User: The target is an Escherichia VirK/YbjX family protein: MADILCTPCGFDREGELMLILRFNGTDVTRLSFSFIRWQGDYVLFVGGLQGPARGESGPEIIRQATRACYGLFPRRVLCEALTVIARVCGLDTVVAVSEENHVFRQLRYFYQKRGRFVARYSECWKSVGGARRETGFYVLPVPLARKAVGDVCARKRAEYRRRNALLDSIAREIQVRTGSSVMAFGD

The starting nanobody, numbered sequentially like the target, is: QVQLVESGGGLVQAGGSLKVSCAASGRLPPASLLAWFRQAPGKEREFVSGIELFGYTKYADSVKGRFTISRDNTKNTVSLQMDSLKPEDTAVYYCAADRGLRTTISDEDGYYYWGQGTQVTVSS

A model of the two together, with the target as the first chain:
Amino acid sequence: MADILCTPCGFDREGELMLILRFNGTDVTRLSFSFIRWQGDYVLFVGGLQGPARGESGPEIIRQATRACYGLFPRRVLCEALTVIARVCGLDTVVAVSEENHVFRQLRYFYQKRGRFVARYSECWKSVGGARRETGFYVLPVPLARKAVGDVCARKRAEYRRRNALLDSIAREIQVRTGSSVMAFGD
Amino acid sequence: QVQLVESGGGLVQAGGSLKVSCAASGRLPPASLLAWFRQAPGKEREFVSGIELFGYTKYADSVKGRFTISRDNTKNTVSLQMDSLKPEDTAVYYCAADRGLRTTISDEDGYYYWGQGTQVTVSS
Repeated sequence: MADILCTPCGFDREGELMLILRFNGTDVTRLSFSFIRWQGDYVLFVGGLQGPARGESGPEIIRQATRACYGLFPRRVLCEALTVIARVCGLDTVVAVSEENHVFRQLRYFYQKRGRFVARYSECWKSVGGARRETGFYVLPVPLARKAVGDVCARKRAEYRRRNALLDSIAREIQVRTGSSVMAFGD
Repeated sequence: QVQLVESGGGLVQAGGSLKVSCAASGRLPPASLLAWFRQAPGKEREFVSGIELFGYTKYADSVKGRFTISRDNTKNTVSLQMDSLKPEDTAVYYCAADRGLRTTISDEDGYYYWGQGTQVTVSS
């Protein structure tokens, strides 16, 4: 059983939020994000991506959650959810930090001190089609691309249809919830 | 889609100043790369300056310290203030904006939208 939860992060920045993918009651992946205003526009900013708690069967729970998501990595599922949230909020820009992000070194250091930066960010952002800028930021596509089912070998096509159905159901659920709770982002 | 229109070119004496501006006809997302390129007669088009999200800027060595790029998202414009102009700055100046997500700021091949250019002539 895989669930996505959106909750305030408990971080001292106003508006910091966390998407959490849970599998069988266990947090598998967490994605921290905030809304940043710049020159009259808003940008969704991903400041953190975390795997399972250390000392647990982390690789095994990720493998199980991935299997339950028809081969979609938990981080791919959360990135999908985030880009849907952006679109529902009328935003077209999602930016993510990298290991070498010069602009947000202080923010990266803060997250690292709290044990939140346990994954390689560059590989994650590249895997979802993110574009690396010279400043070290990644700009993520909104929406994320999907592999065409016709480009998948016949043995895997049913799995890829289930992946797309899962992602569609997530998009639909977010639209319903943010239609009710869009005002709740501002509290 | 997005159309880019440059303005502000003209004739100026060496040591003078000029500001060129570029207006976009459609939305440029905050993450858009925006740049100025220039082409002198008989030469290849070259990078002059670029600006990206959160105001990060890059300049060609030949103009650093003399040119200042700026962006105003509320007016949908990018501008280039050119000070201490030299005759070798004479060129057609082109505004460019990216469409894709995988370009460096100085690489002209990553820019999809281009203006028609504005002539800047610096007399000695």

Model: All structures and binding outcomes here are predicted, not measured.

User: What do the binder mutations E52->H, Y56->W and S106->R do? E52 forms a salt bridge with target R133 and a hydrogen bond with T135, Y56 rests against V103 and T135, and S106 grazes E134.

Model: Predicted binding is greatly reduced, and no reliable pose emerges. Losing the E52 charge pair may contribute, but the three mutations cannot be separated.

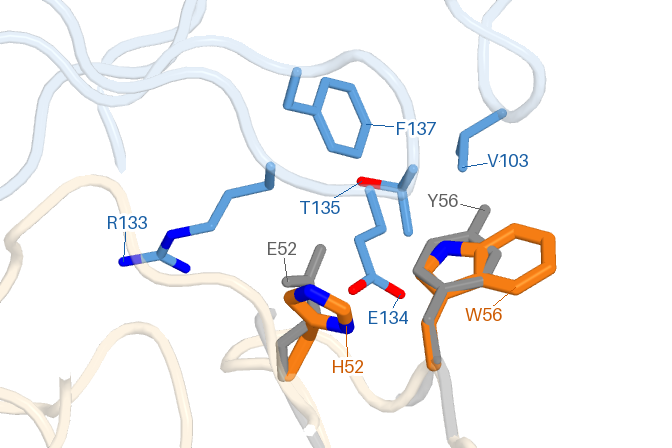
Y56->W and E52->H overlaid on the earlier pose near target R133 and T135, with old side chains gray, new ones orange and target residues blue. Each close-up shows one of several predicted models, with close polar atoms joined by dashes; the discussion ignores those that don't recur across predictions.

User: What about P29->N in CDR1, where the proline lies against target D92?

Model: The modelled interaction gets weaker. Asparagine hydrogen-bonds to target T93 and the D92 backbone, but binder P30 loses target W38 and V43. The rigid proline may help position its neighbor.

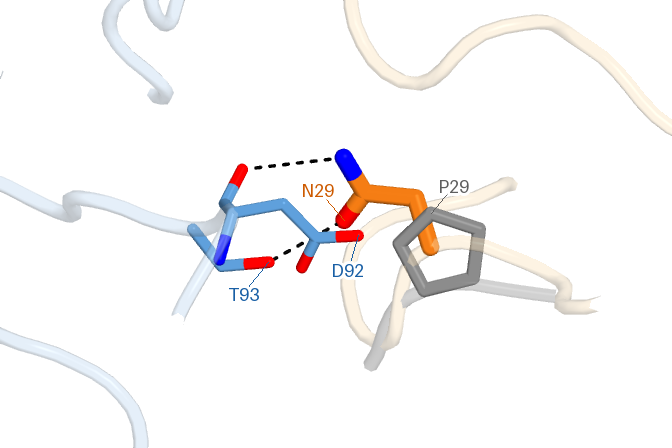
P29->N beside target D92 and T93.

User: And P30->Y, R102->T and T104->Y? P30 contacts target W38, D41 and V43, R102 meets A131, and T104 meets E134.

Model: Predicted binding is essentially unchanged, so the starting design stays. Binder residues 30, 31 and 102 gain backbone hydrogen bonds to target D92, T93 and R133. Losses, including the salt bridge from binder R27 to target D41, perhaps offset them.

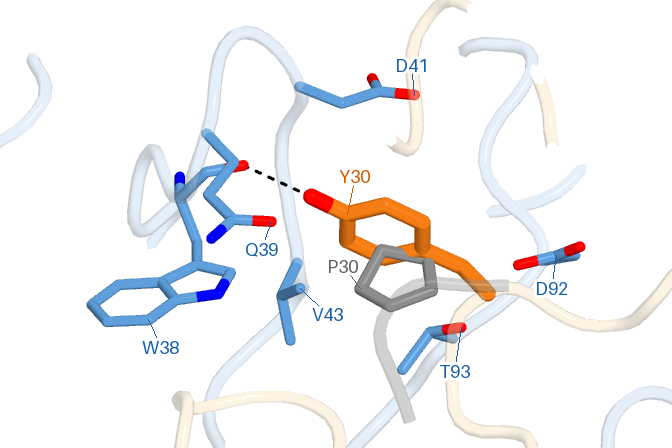
P30->Y among target W38, D41, V43 and D92.

User: How do P29->S, E52->D and I105->Y fare? P29 touches target D92, E52 pairs with R133, and the I105 backbone bonds to E134.

Model: This variant is predicted to bind far worse and has no dependable pose. Aspartate keeps the charge but may be too short, though either other mutation could be responsible.

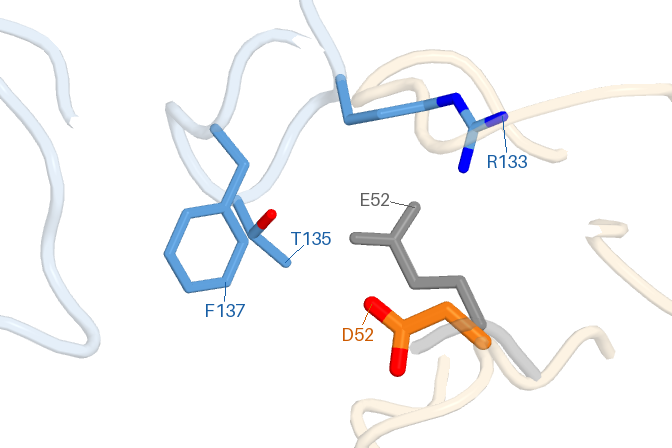
E52->D overlaid on the earlier pose near target R133 and T135.

User: What if CDR2 takes E52->T, L53->M and Y56->D? E52 and Y56 both contact target T135, and L53 leans on W38.

Model: The combination is predicted to impair binding severely, leaving the pose uncertain. It removes both the partner of target R133 and an aromatic ring, and either might matter.

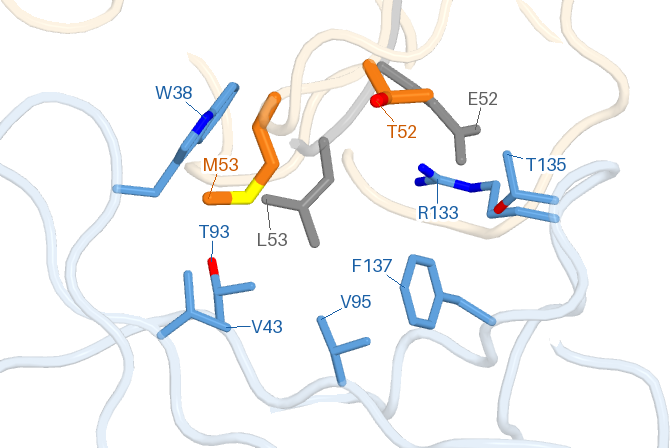
L53->M and E52->T overlaid on the earlier pose near target W38, R133 and T135.

User: What about P30->V, R102->G and T103->G? P30 contacts target W38, D41 and V43, R102 meets A131, and T103 brushes R132 and R133.

Model: Predicted binding is improved, making this the running best. The backbones of binder V30, A31 and G102 bond to target D92, T93 and R133. Flexible glycines may help CDR3 settle, and removing an arginine near target arginines may ease repulsion. Similar bonds appeared with Y30 and T102 without benefit, so they cannot be the whole explanation.

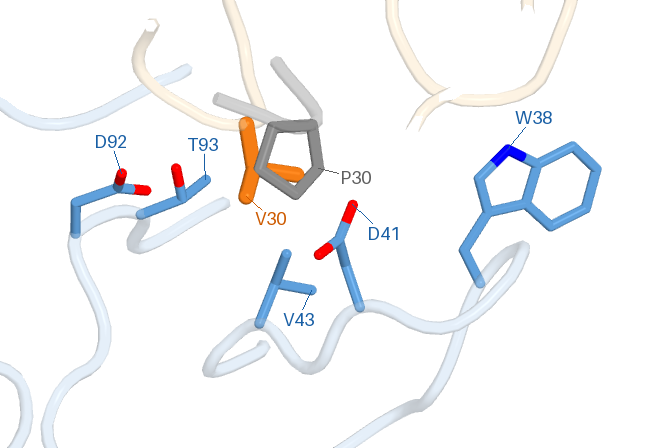
P30->V near target D41, D92 and T93.

User: On that design, what does T104->D do? The threonine only skims target E134.

Model: The modelled interaction gets much weaker. Aspartate puts a negative charge near target E134, and the two probably repel.

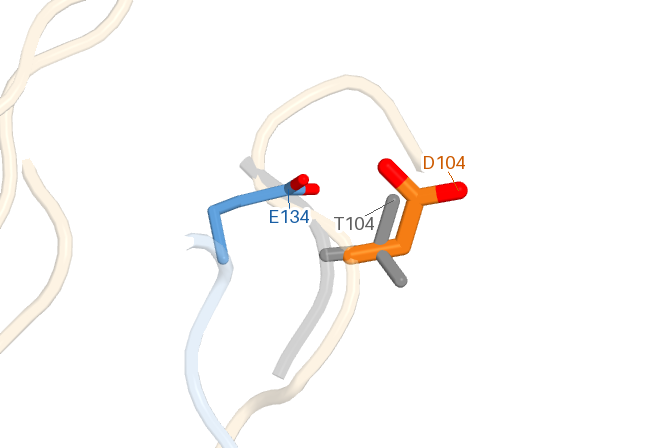
T104->D beside target E134.

User: And G100->Y, L101->W and G102->W? Both glycine backbones bond to target R133, while L101 nestles against A131, V139 and P141.

Model: They are predicted to weaken binding. Both backbone bonds disappear, and W101 keeps only target V139. Three large rings may keep CDR3 from approaching closely.

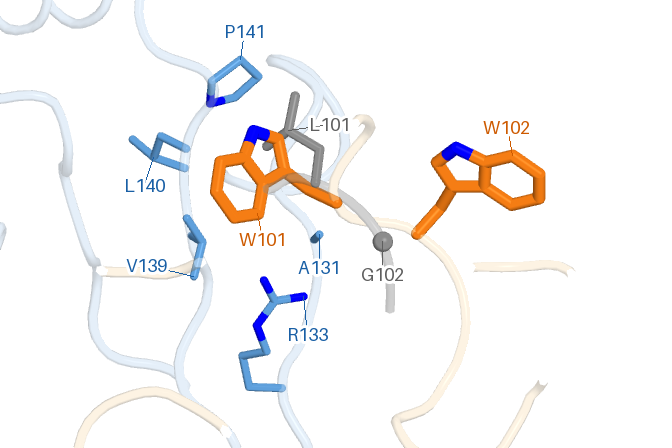
L101->W and G102->W near target A131, R133, V139 and P141.

User: What about P29->L, now that the proline hardly reaches target D92?

Model: It is predicted to bind much worse. The pose shifts, and binder V30 and A31 lose their original backbone bonds. As with asparagine, this suggests proline shapes the loop.

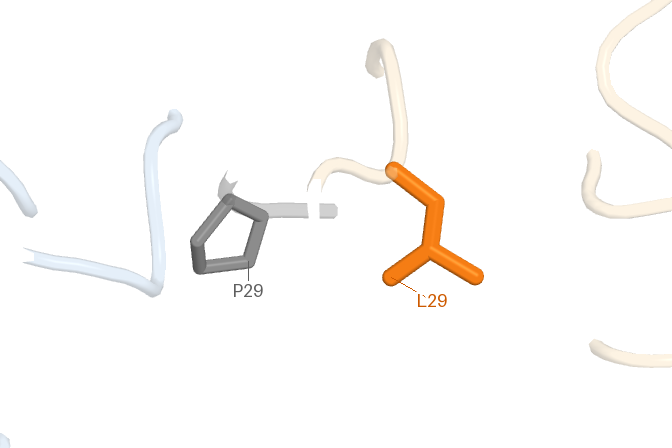
P29->L, with the earlier binder overlaid on the new pose.

User: How does G55->D fare? This CDR2 glycine makes only glancing contact with target W38.

Model: It is predicted to strengthen binding and becomes the running best. Aspartate lies against target W38 and hydrogen-bonds to it and Q39, probably using polar partners that glycine could not reach. The salt bridge from binder E52 to target R133, absent in the previous running best, also returns.

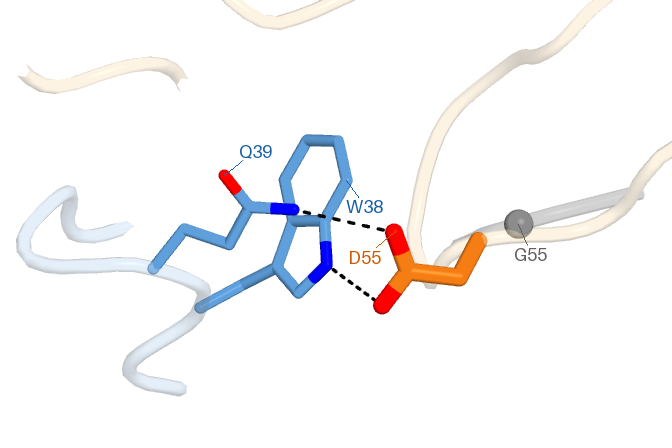
G55->D beside target W38 and Q39.

User: What do A31->V, F54->Y and I105->L do on top of that? A31 sits against target T93 and V139, F54 against W38 and F137, and the I105 backbone bonds to E134.

Model: Predicted binding is sharply reduced. V31 loses target V139 and the T93 bond, Y54 trades its aromatic partners for Q39, and binder D55 loses its bond to W38. Added bulk may disturb a close fit, though no single mutation is isolated.

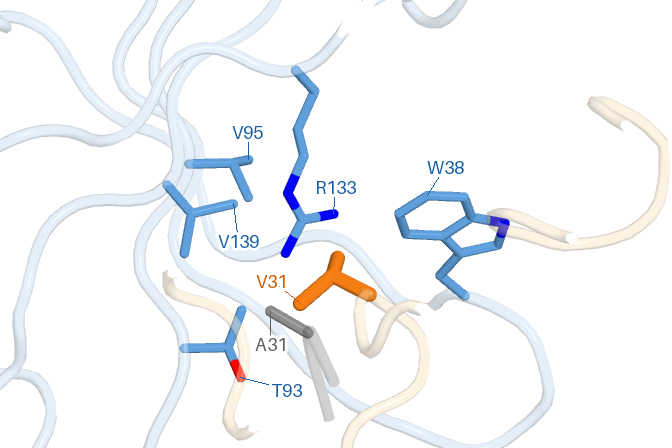
A31->V among target W38, T93, R133 and V139.

User: And E52->L alone? The glutamate engages target R133 and T135.

Model: This is predicted to impair binding greatly. The binder adopts another pose, with L52 just brushing target P8 and L17. Leucine can form neither polar interaction, suggesting that glutamate anchors the pose.

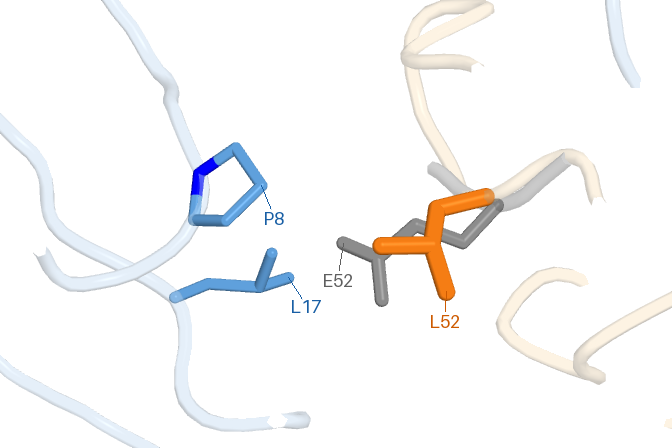
E52->L near target P8 and L17, with the earlier binder overlaid on the new pose.

User: What about Y56->R, L101->I and I105->L? Y56 touches target T135, L101 contacts A131, V139 and P141, and I105 bonds to E134.

Model: The modelled interaction gets weaker. R56 still meets target T135, but I101 loses V139 and P141, and L105 loses the backbone bond. Isoleucine's earlier branching may suit that nonpolar patch poorly.

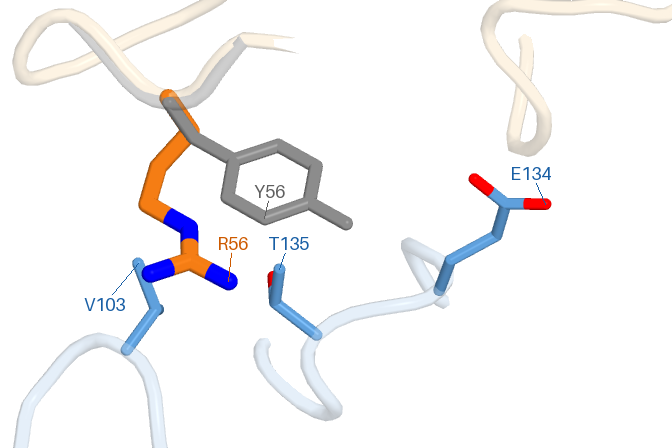
Y56->R near target V103, E134 and T135.

User: How about R27->M, L28->E and L53->M? R27 pairs with target D92, L28 grazes it, and L53 rests on W38.

Model: The variant is predicted to bind far worse, with no trustworthy pose. Removing a positive charge and adding a negative one near target D92 is plausibly unfavorable, though M53 may contribute.

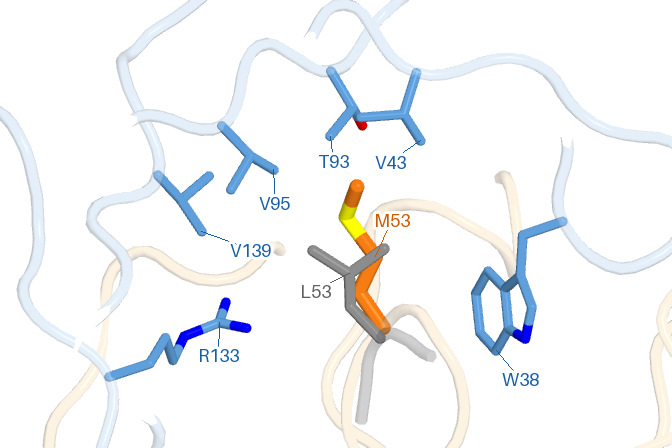
L53->M overlaid on the earlier pose near target W38 and V95.

User: What does K58->T do? The lysine forms a salt bridge with target E134.

Model: Predicted binding is reduced. The short, neutral threonine makes no lasting target contact, and binder I105 also loses its bond to E134. The missing charge pair is the likely cause.

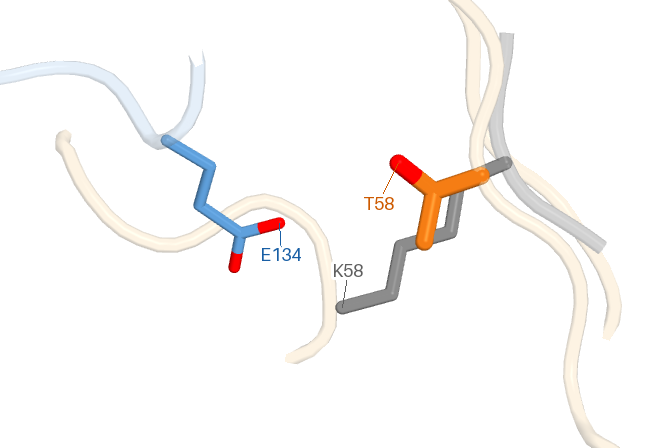
K58->T near target E134.

User: And K58->L, at that same salt bridge?

Model: It is predicted to weaken binding. Leucine scarcely reaches target E134, and the binder I105 bond goes again. Lysine's charge and reach may hold E134 in place.

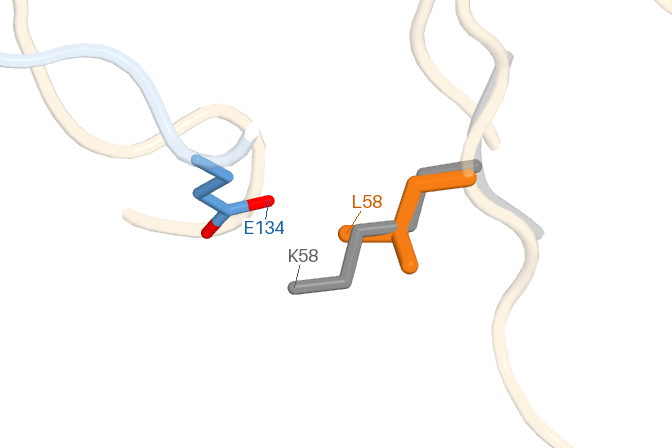
K58->L near target E134.

User: What about L53->Y, where leucine contacts target W38?

Model: The modelled interaction gets far weaker. Tyrosine keeps target W38 and adds V95, R133 and V139, so the contacts do not explain the result. Crowding or a buried hydroxyl is possible.

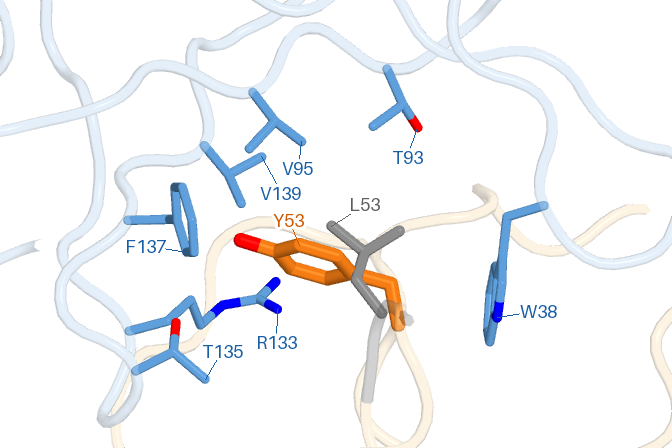
L53->Y among target W38, V95, R133 and V139.

User: And A31->G, E52->D and T104->D? A31 contacts target T93, R133 and V139, E52 engages R133 and T135, and T104 skims E134.

Model: Predicted binding is heavily reduced, and the pose is unresolved. T104->D was already unfavorable alone, so the roles of the other two remain unclear.

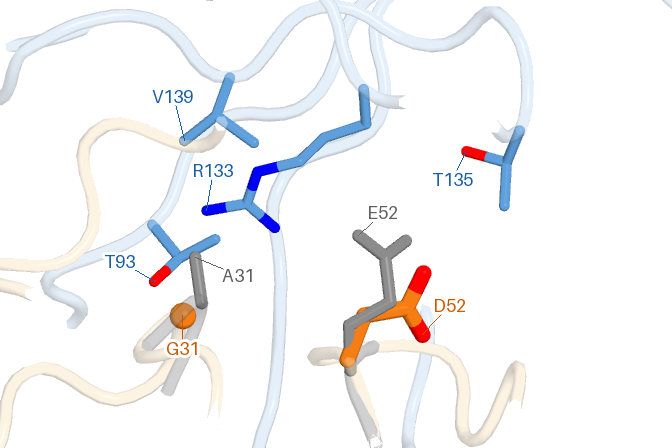
A31->G and E52->D overlaid on the earlier pose near target T93, R133, T135 and V139.

User: Which design is best overall?

Model: The one carrying P30->V, G55->D, R102->G and T103->G, predicted to bind far better than the start, with a confidently modelled interface: QVQLVESGGGLVQAGGSLKVSCAASGRLPVASLLAWFRQAPGKEREFVSGIELFDYTKYADSVKGRFTISRDNTKNTVSLQMDSLKPEDTAVYYCAADRGLGGTISDEDGYYYWGQGTQVTVSS

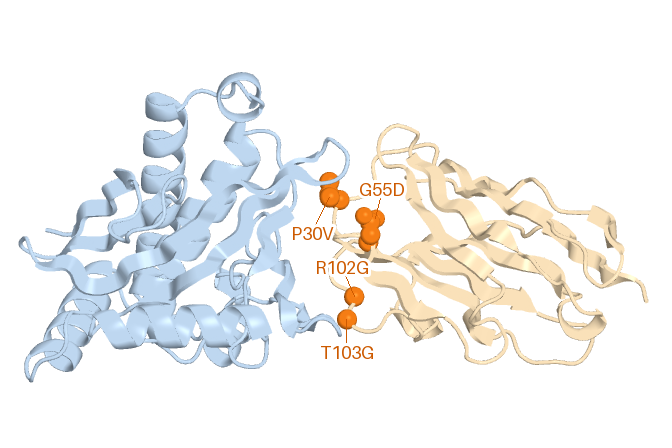
The final complex, with the target pale blue, the binder pale orange and the changed side chains as orange spheres.

User: What does this target want from a binder?

Model: The predictions favor complementary charges: binder E52 for target R133, K58 for E134 and, less certainly, R27 for D92. Around target W38 and Q39, they favor aspartate at binder position 55, with leucine at 53 and probably phenylalanine at 54.

They also favor close backbone contact. In CDR1, binder P29 appears to position V30 and the small A31 against target D92 and T93. In CDR3, binder glycines 100 and 102 bond to target R133, while L101 covers A131, V139 and P141. Support for most of these residues comes from combined mutations.

The predictions argue against replacing binder P29, E52 or K58, and against aspartate at 104, tyrosine at 53 or several bulky rings across 100 to 102.